Scientist: The target is a bacterial response regulator transcription factor, possibly just one domain of it: MVTLRAAGEQSERQQGGNQALIEPLSERELEVLQLVAAGLSNREISERLFLALSTVKGHNRNIYDKLQVQRRTEAIARARELGIL

The starting design is an antibody Fv: VH: EVQLQESGPSLVKPSQTLSLTCSVTGDSSNIISWSWIRKFPGNKLEYMGYIMLLGNTNYHPSLKSRISITRDTSKNQHYLQLSSVTTEDTATYYCANLNQGYWGEGTLVTVSA VL: DIVLTQSPATLSVTPGDSVSLSCRASQSVRNELHWYQQKSHESPRLLIKYASTLQSGIPSRFSGSGSGTDFTLSINSVETEDFGMYFCQQGLRAIRTFGGGTKLEIK

Structure prediction before any mutation:
Amino acid sequence: MVTLRAAGEQSERQQGGNQALIEPLSERELEVLQLVAAGLSNREISERLFLALSTVKGHNRNIYDKLQVQRRTEAIARARELGIL
Amino acid sequence: EVQLQESGPSLVKPSQTLSLTCSVTGDSSNIISWSWIRKFPGNKLEYMGYIMLLGNTNYHPSLKSRISITRDTSKNQHYLQLSSVTTEDTATYYCANLNQGYWGEGTLVTVSA
Amino acid sequence: DIVLTQSPATLSVTPGDSVSLSCRASQSVRNELHWYQQKSHESPRLLIKYASTLQSGIPSRFSGSGSGTDFTLSINSVETEDFGMYFCQQGLRAIRTFGGGTKLEIK
């Protein structure tokens, strides 16, 4: 649960959380994660970013591996816990 | 075609805040992060930071106490503020999205008394 | 920070020569190494992504190779329009870093 955070404080936590991962998310993976959290399907993400659907799925797999989760909803929740989102 | 254009003062005095605007035109739906990069007189490039679609920001550690990147989605603009500038902040400033390969034309900002 | 070291700092050549520019990373960036060209008074232009993927509109005389820590940009038969600065950039970390650049200049 992320509550009562100032904008600057949330930025620091996002930066610190990603850097604390064994393998941090890349900027592309962070962009994909933003769209995942905004509720876009993989097809919608592929259309939005002009990426092949298989590329988007690959990014998702990398994101899940780096966050150590198996599912989309877990990825969103874990990223919020870590301050990445 | 997407175009990025920087604007703002070309001369700023030491200790003041450098403020720049990036205006984005064209179909920019594939831009999910908005970033600033600067090039110093010796051709050194520094990635300053970004703001993401949902408002999350990330800044180069050396700039963290002085930098702010913000957006106005209604104007399709994003902004750089760099406080307490010194002559070492003299550089050409670019707005960009490296994931899509978009760069602005760049604007030279000189910090001088 | 991931430090990228480019060599040589300056490379003087005659048009028609073939050249190689080096970029070494302080730690593995896997294939997340990208190459840019920047001519005077212009914005950087992306040439190569992911170490070896030539970007649309870039002449085939440009190629990239390498992985991990050692990367090379090659230009086969340099043309007069190729003179300028070349930068490598790592994309492994969200806060990117750039190499110091190689200036390709006419001999």

How does it sit?

Colleague: Structures and effects on binding are all computed, with a model scoring the interface; nothing is measured. Numbering runs sequentially along each chain. Antibody residues are marked heavy or light, and the rest are the target's.

The Fv lies mainly against the helix carrying Glu27, Arg28, Glu31 and Gln34. Heavy Ser33, Asn97 and Asn99 hydrogen-bond to Glu31, with heavy Ile32 and Met52 packed alongside. Heavy CDR-H2 bonds to Gln34, while CDR-H1 reaches Arg48, Leu49 and Phe50. Light Arg96 and Arg30 form salt bridges with Glu27 and Glu23, respectively.

Scientist: What does a candidate with heavy N99K and Q100M do?

Colleague: It is expected to reduce affinity sharply. Heavy Asn99 bonds to Arg28 and Glu31, and heavy Gln100 to the Leu49 backbone, but the candidate has no reliable placement. Lysine might clash with Arg28's charge, and methionine lacks the amide, though neither can be blamed separately.

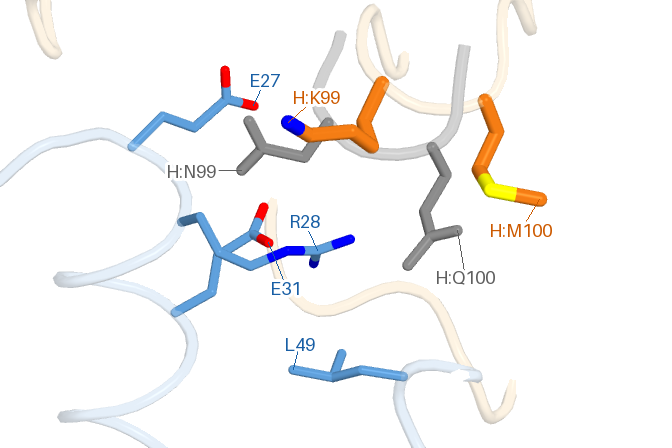
Heavy N99K and Q100M near target Glu27, Arg28, Glu31 and Leu49, with old side chains gray, new ones orange and target residues blue. Each close-up shows one of several predicted models, with close polar atoms joined by dashes; some don't hold up in repeat predictions, and the text doesn't count them.

Scientist: And heavy N99T?

Colleague: That is superior by the score and becomes the baseline. Threonine keeps the Glu31 hydrogen bond and the packing against Arg28 and Glu31, and adds contact with Glu27. Heavy Ile32 also reaches Gln34. A compact, branched polar residue may fit this part of CDR-H3 better, even though backbone bonds to Arg28, Glu31 and Gln15 are lost.

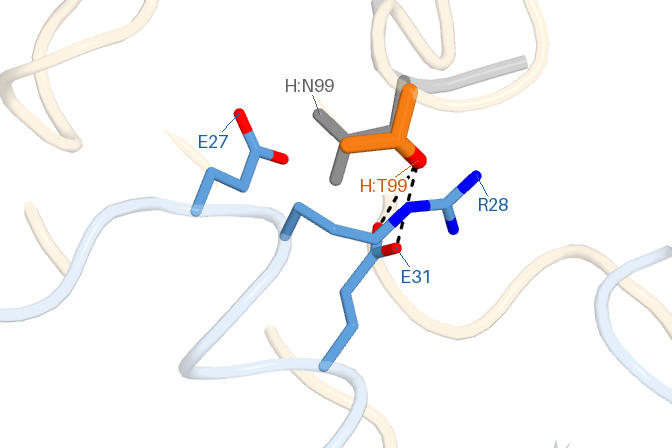
Heavy N99T beside target Glu27, Arg28 and Glu31.

Scientist: What about light L92N?

Colleague: It is expected to help, so it joins the baseline. The leucine in CDR-L3 only grazes Ser26, and asparagine brushes Pro24, Leu25 and Ser26. A polar group may suit this rim, but such faint contacts don't explain the gain.

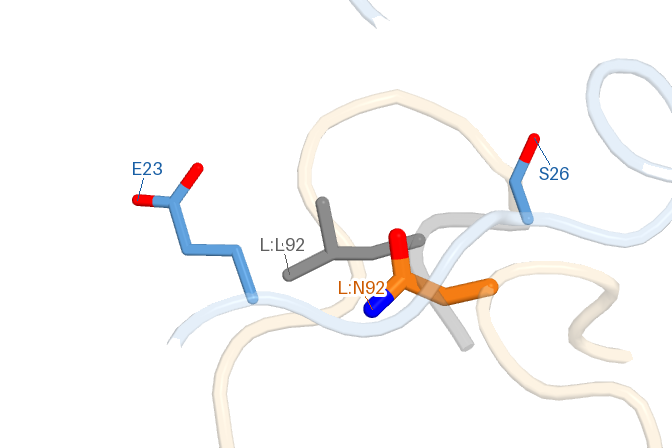
Light L92N near target Glu23 and Ser26.

Scientist: Suppose we make heavy I32E.

Colleague: The candidate is far inferior by the score. Heavy Ile32 nestles against Glu31, Gln34, Leu35 and Leu49, and with glutamate the model finds no convincing arrangement. Putting a negative charge between two leucines and beside another acid is probably costly.

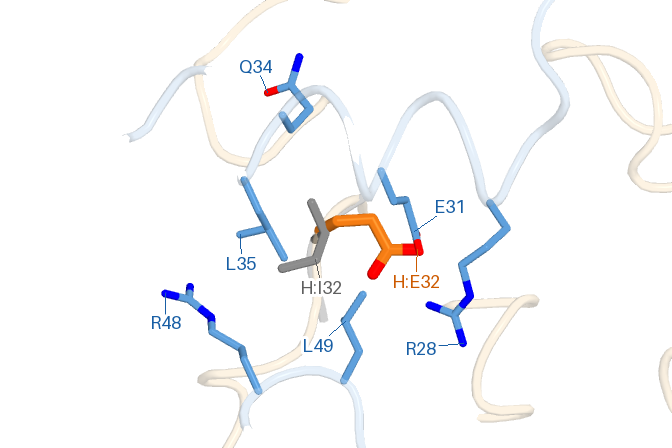
Heavy I32E laid onto the earlier design's pose, with target Arg28, Glu31, Gln34, Leu35, Arg48 and Leu49.

Scientist: Next door, heavy S33H?

Colleague: Expect it to hurt badly. Histidine still hydrogen-bonds to Glu31 but lacks serine's close packing there. Heavy Asn97 loses its Glu31 bond, and heavy Ile32 and Leu53 lose their contacts with Gln34. The ring seems too bulky to leave its neighbors in place.

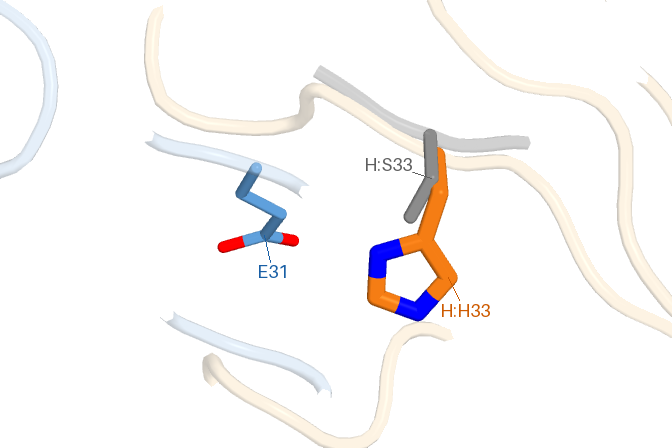
Heavy S33H beside target Glu31.

Scientist: How does heavy M52E with light R93Y fare?

Colleague: Predicted affinity falls steeply. Heavy Met52 rests on Leu30, Glu31 and Gln34, and light Arg93 on Pro24; with both replaced, the docking is uncertain. Another acid beside Glu31 is a plausible cause, but the tyrosine could contribute too.

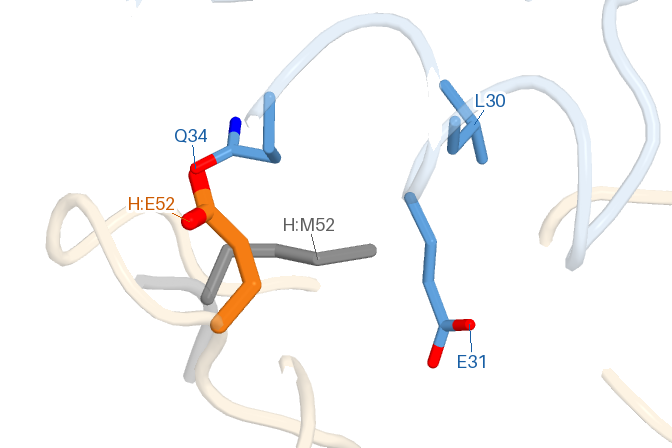
Heavy M52E laid onto the earlier design's pose, with target Leu30, Glu31 and Gln34.

Scientist: And light A94V?

Colleague: It is inferior by the score. Alanine only skims Asn18, Leu25 and Leu30, whereas valine presses against Leu30. However, heavy Ile32 loses Gln34, and heavy Thr99 loses a backbone bond to Glu27 that it makes in this baseline. The added bulk may nudge the heavy chain out of position.

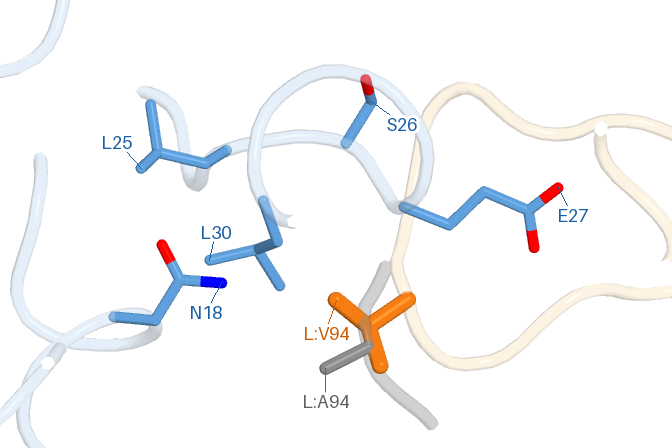
Light A94V among target Asn18, Leu25, Ser26, Glu27 and Leu30.

Scientist: What happens with heavy N58R?

Colleague: The score is essentially unchanged, and the baseline keeps asparagine. By now that residue has only glancing contact with Ser11 and Gln15. Arginine reaches Gln19, while light Glu32 ends up near the like-charged Glu29. This peripheral position seems to contribute little.

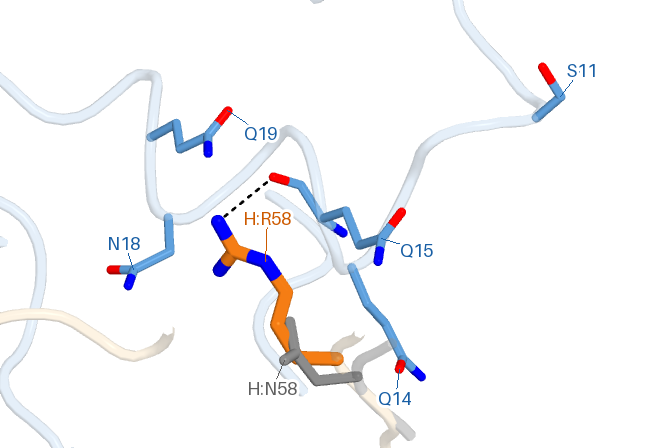
Heavy N58R with target Ser11, Gln14, Gln15, Asn18 and Gln19.

Scientist: What about heavy L53G?

Colleague: A large loss of affinity is expected. Heavy Leu53 bonds to Gln34 through its backbone, which glycine could do in principle, yet no dependable complex emerges. The leucine side chain may hold CDR-H2 in the shape that presents that backbone.

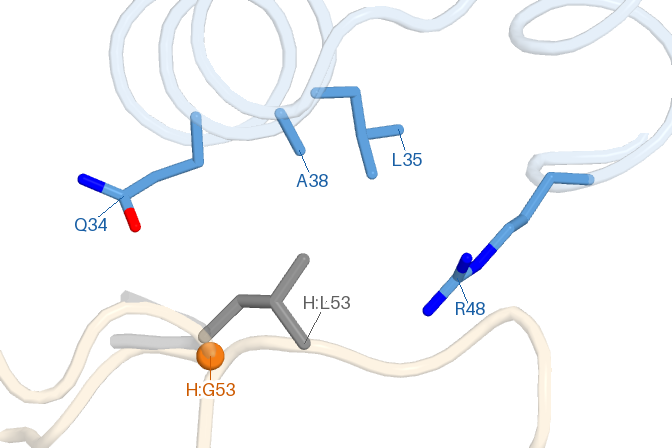
Heavy L53G laid onto the earlier design's pose, with target Gln34, Leu35, Ala38 and Arg48.

Scientist: Take heavy S29I together with heavy Q100E.

Colleague: The pair is expected to enhance affinity, and both enter the baseline. Isoleucine keeps serine's backbone bond to Arg48 and adds packing against Arg48 and Phe50. Heavy Gln100, by now hardly in contact with Arg28 or Leu49, gives way to a glutamate that forms a salt bridge with Arg28.

Either or both could account for the gain. It comes despite heavy Thr99 losing its backbone bond to Glu27 and light Glu32 sitting close to Glu29.

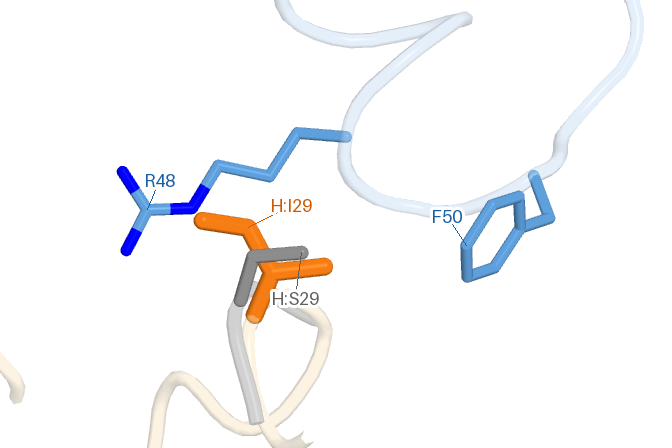
Heavy S29I beside target Arg48 and Phe50.

Scientist: What if heavy T99N restores the original residue?

Colleague: That is expected to hurt. Asparagine matches threonine's contacts with Glu27, Arg28 and Glu31, and even bonds to the Glu27 backbone. Heavy Ser33 regains its backbone bond to Glu31, and light Arg30 leans on Glu23. But heavy Glu100 now lies near the negative Glu31, and light Glu32 loses a hydrogen bond to Ser26. Threonine's advantage may lie in how it positions its surroundings.

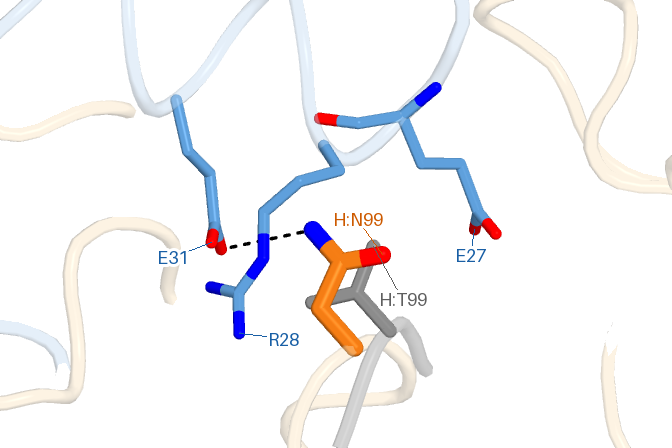
Heavy T99N with the old binder laid onto the new pose, showing target Glu27, Arg28 and Glu31.

Scientist: How about heavy Y50R with heavy G55P?

Colleague: By the score, it is much inferior. Heavy Tyr50 just brushes Leu30 in the baseline, and arginine makes a salt bridge with Glu27. Heavy Gly55 grazes Gln34, while proline has no lasting contact. Although heavy Leu54 gains Ala38, the heavy Asn97 bond to Glu31, the heavy Thr99 contact with Glu27 and the light Glu32 bond to Ser26 all disappear. Arginine might crowd the center, or proline might distort the loop; the pair can't tell us which.

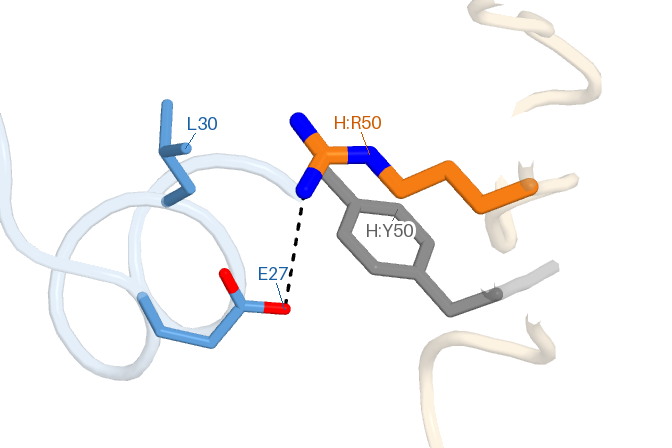
Heavy Y50R near target Glu27 and Leu30.

Scientist: And heavy S33N?

Colleague: The mutation is expected to reduce affinity. Asparagine still lies against Glu31, but its hydrogen bond goes to Glu27 instead, and heavy Asn97 again lets go of Glu31. As with histidine, something larger than serine appears to upset this network.

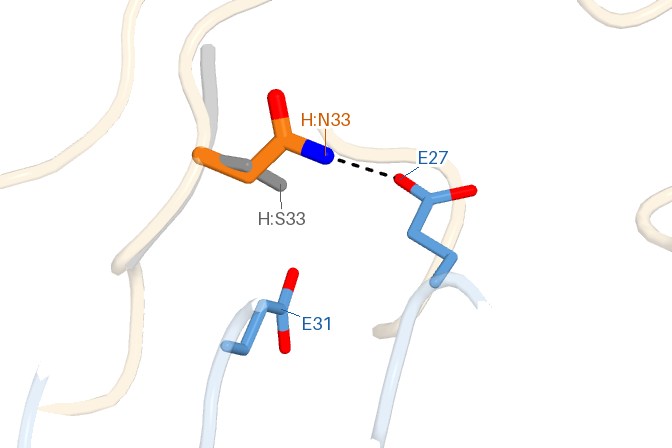
Heavy S33N with target Glu27 and Glu31.

Scientist: What does heavy I32T plus heavy S33V give?

Colleague: A candidate far inferior by the score, with no trustworthy binding geometry. Threonine offers Leu35 and Leu49 less nonpolar surface than isoleucine, and valine lacks serine's hydroxyl for Glu31. Both are plausible costs, but their shares are unknown.

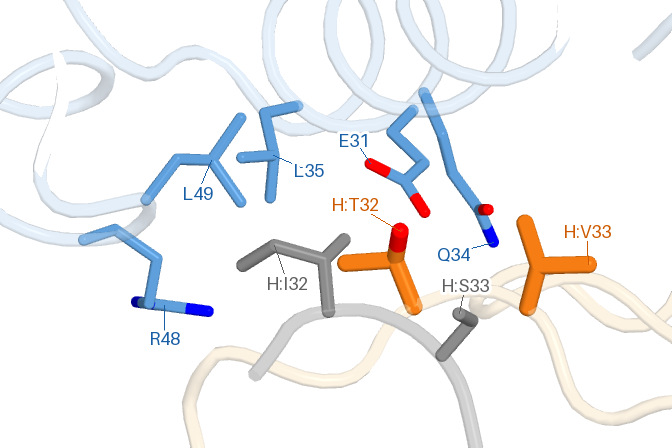
Heavy I32T and S33V with target Glu31, Gln34, Leu35, Arg48 and Leu49.

Scientist: And heavy M52Q?

Colleague: Predicted affinity stays about level, so methionine remains. Glutamine gives up the packing against Leu30 and Glu31, stays against Gln34 and adds a hydrogen bond to it. That looks like an even trade, suggesting room for a neutral polar residue of similar length.

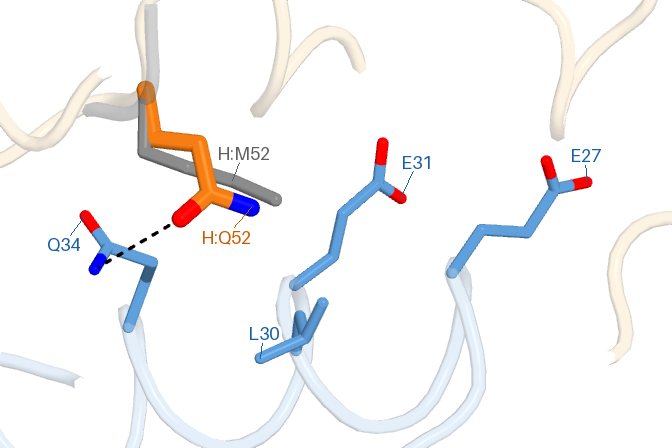
Heavy M52Q among target Glu27, Leu30, Glu31 and Gln34.

Scientist: What about heavy L54Q?

Colleague: It is expected to hurt a great deal. Heavy Leu54 makes a backbone bond to Gln34 and covers Gln34 and Ala37, whereas the glutamine candidate cannot be placed with any certainty. This shallow patch of the helix probably prefers a nonpolar partner.

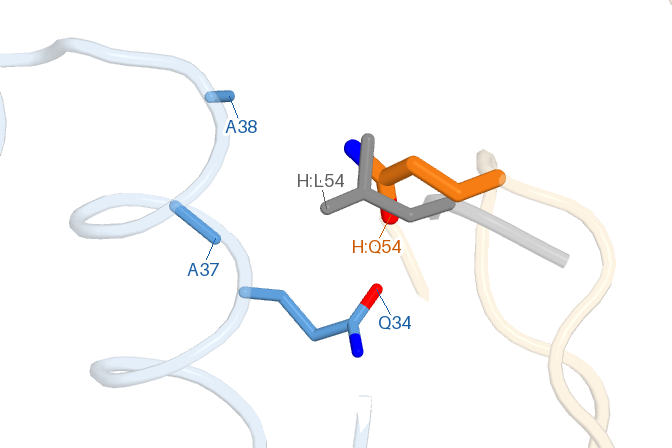
Heavy L54Q laid onto the earlier design's pose, with target Gln34, Ala37 and Ala38.

Scientist: And light E32V with light Q89T?

Colleague: Affinity is expected to drop substantially. Light Glu32 bonds to Ser26 despite its proximity to Glu29, and light Gln89 scarcely meets Glu27. Valine would remove the repulsion but also the bond, and threonine might alter the support beneath CDR-L3. With no settled pose and two mutations, the cause stays open.

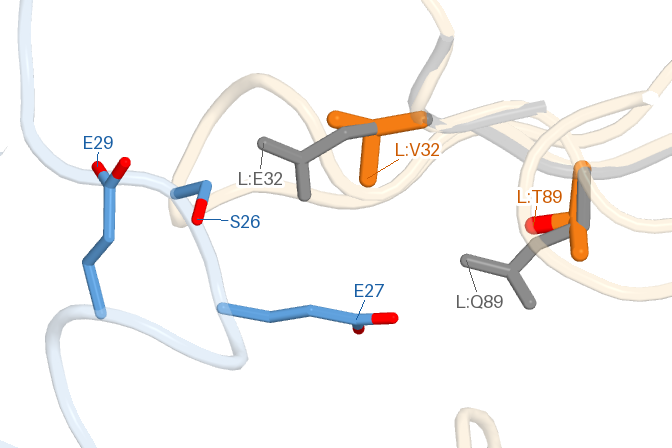
Light E32V and Q89T laid onto the earlier design's pose, with target Ser26, Glu27 and Glu29.

Scientist: Which design comes out best overall?

Colleague: The one carrying heavy S29I, N99T and Q100E with light L92N. It is far superior to the start by the score, and its interface is predicted with confidence. Its sequence is: VH: EVQLQESGPSLVKPSQTLSLTCSVTGDSINIISWSWIRKFPGNKLEYMGYIMLLGNTNYHPSLKSRISITRDTSKNQHYLQLSSVTTEDTATYYCANLTEGYWGEGTLVTVSA VL: DIVLTQSPATLSVTPGDSVSLSCRASQSVRNELHWYQQKSHESPRLLIKYASTLQSGIPSRFSGSGSGTDFTLSINSVETEDFGMYFCQQGNRAIRTFGGGTKLEIK

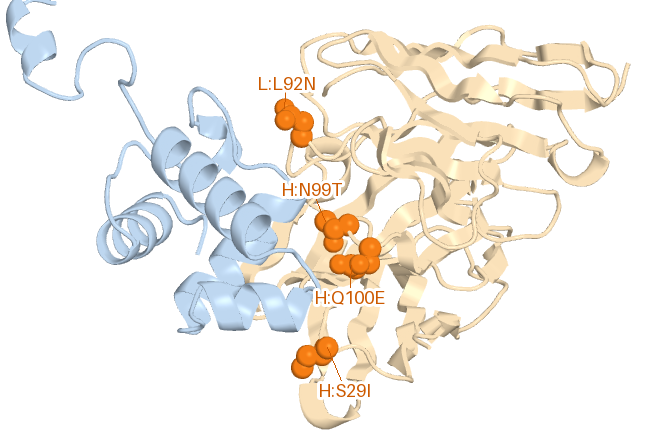
The whole final complex, with the target pale blue, the binder pale orange and side chains that differ from the start as orange spheres.

Scientist: So what does this target want from a binder?

Colleague: The predictions favor compact polar groups around Glu31: serine at heavy 33 and threonine at heavy 99, with heavy Asn97 keeping its bond. Around them they favor nonpolar side chains, namely heavy Ile32 against Leu35 and Leu49, and heavy Leu53 and Leu54 where the loop's backbone meets Gln34. Heavy 52 accepts methionine or glutamine.

Heavy Ile29 on Phe50 and heavy Glu100 opposite Arg28 are favored as a pair. On the light chain, asparagine is preferred to leucine at 92, and the best design retains Arg96 against Glu27, Arg30 against Glu23 and Glu32 bonded to Ser26.

The predictions argue against an acid at heavy 32, more bulk at heavy 33 or light 94, glycine at heavy 53 and glutamine at heavy 54. Nor does a new contact or salt bridge ensure a gain when existing bonds to the central helix are lost along the way.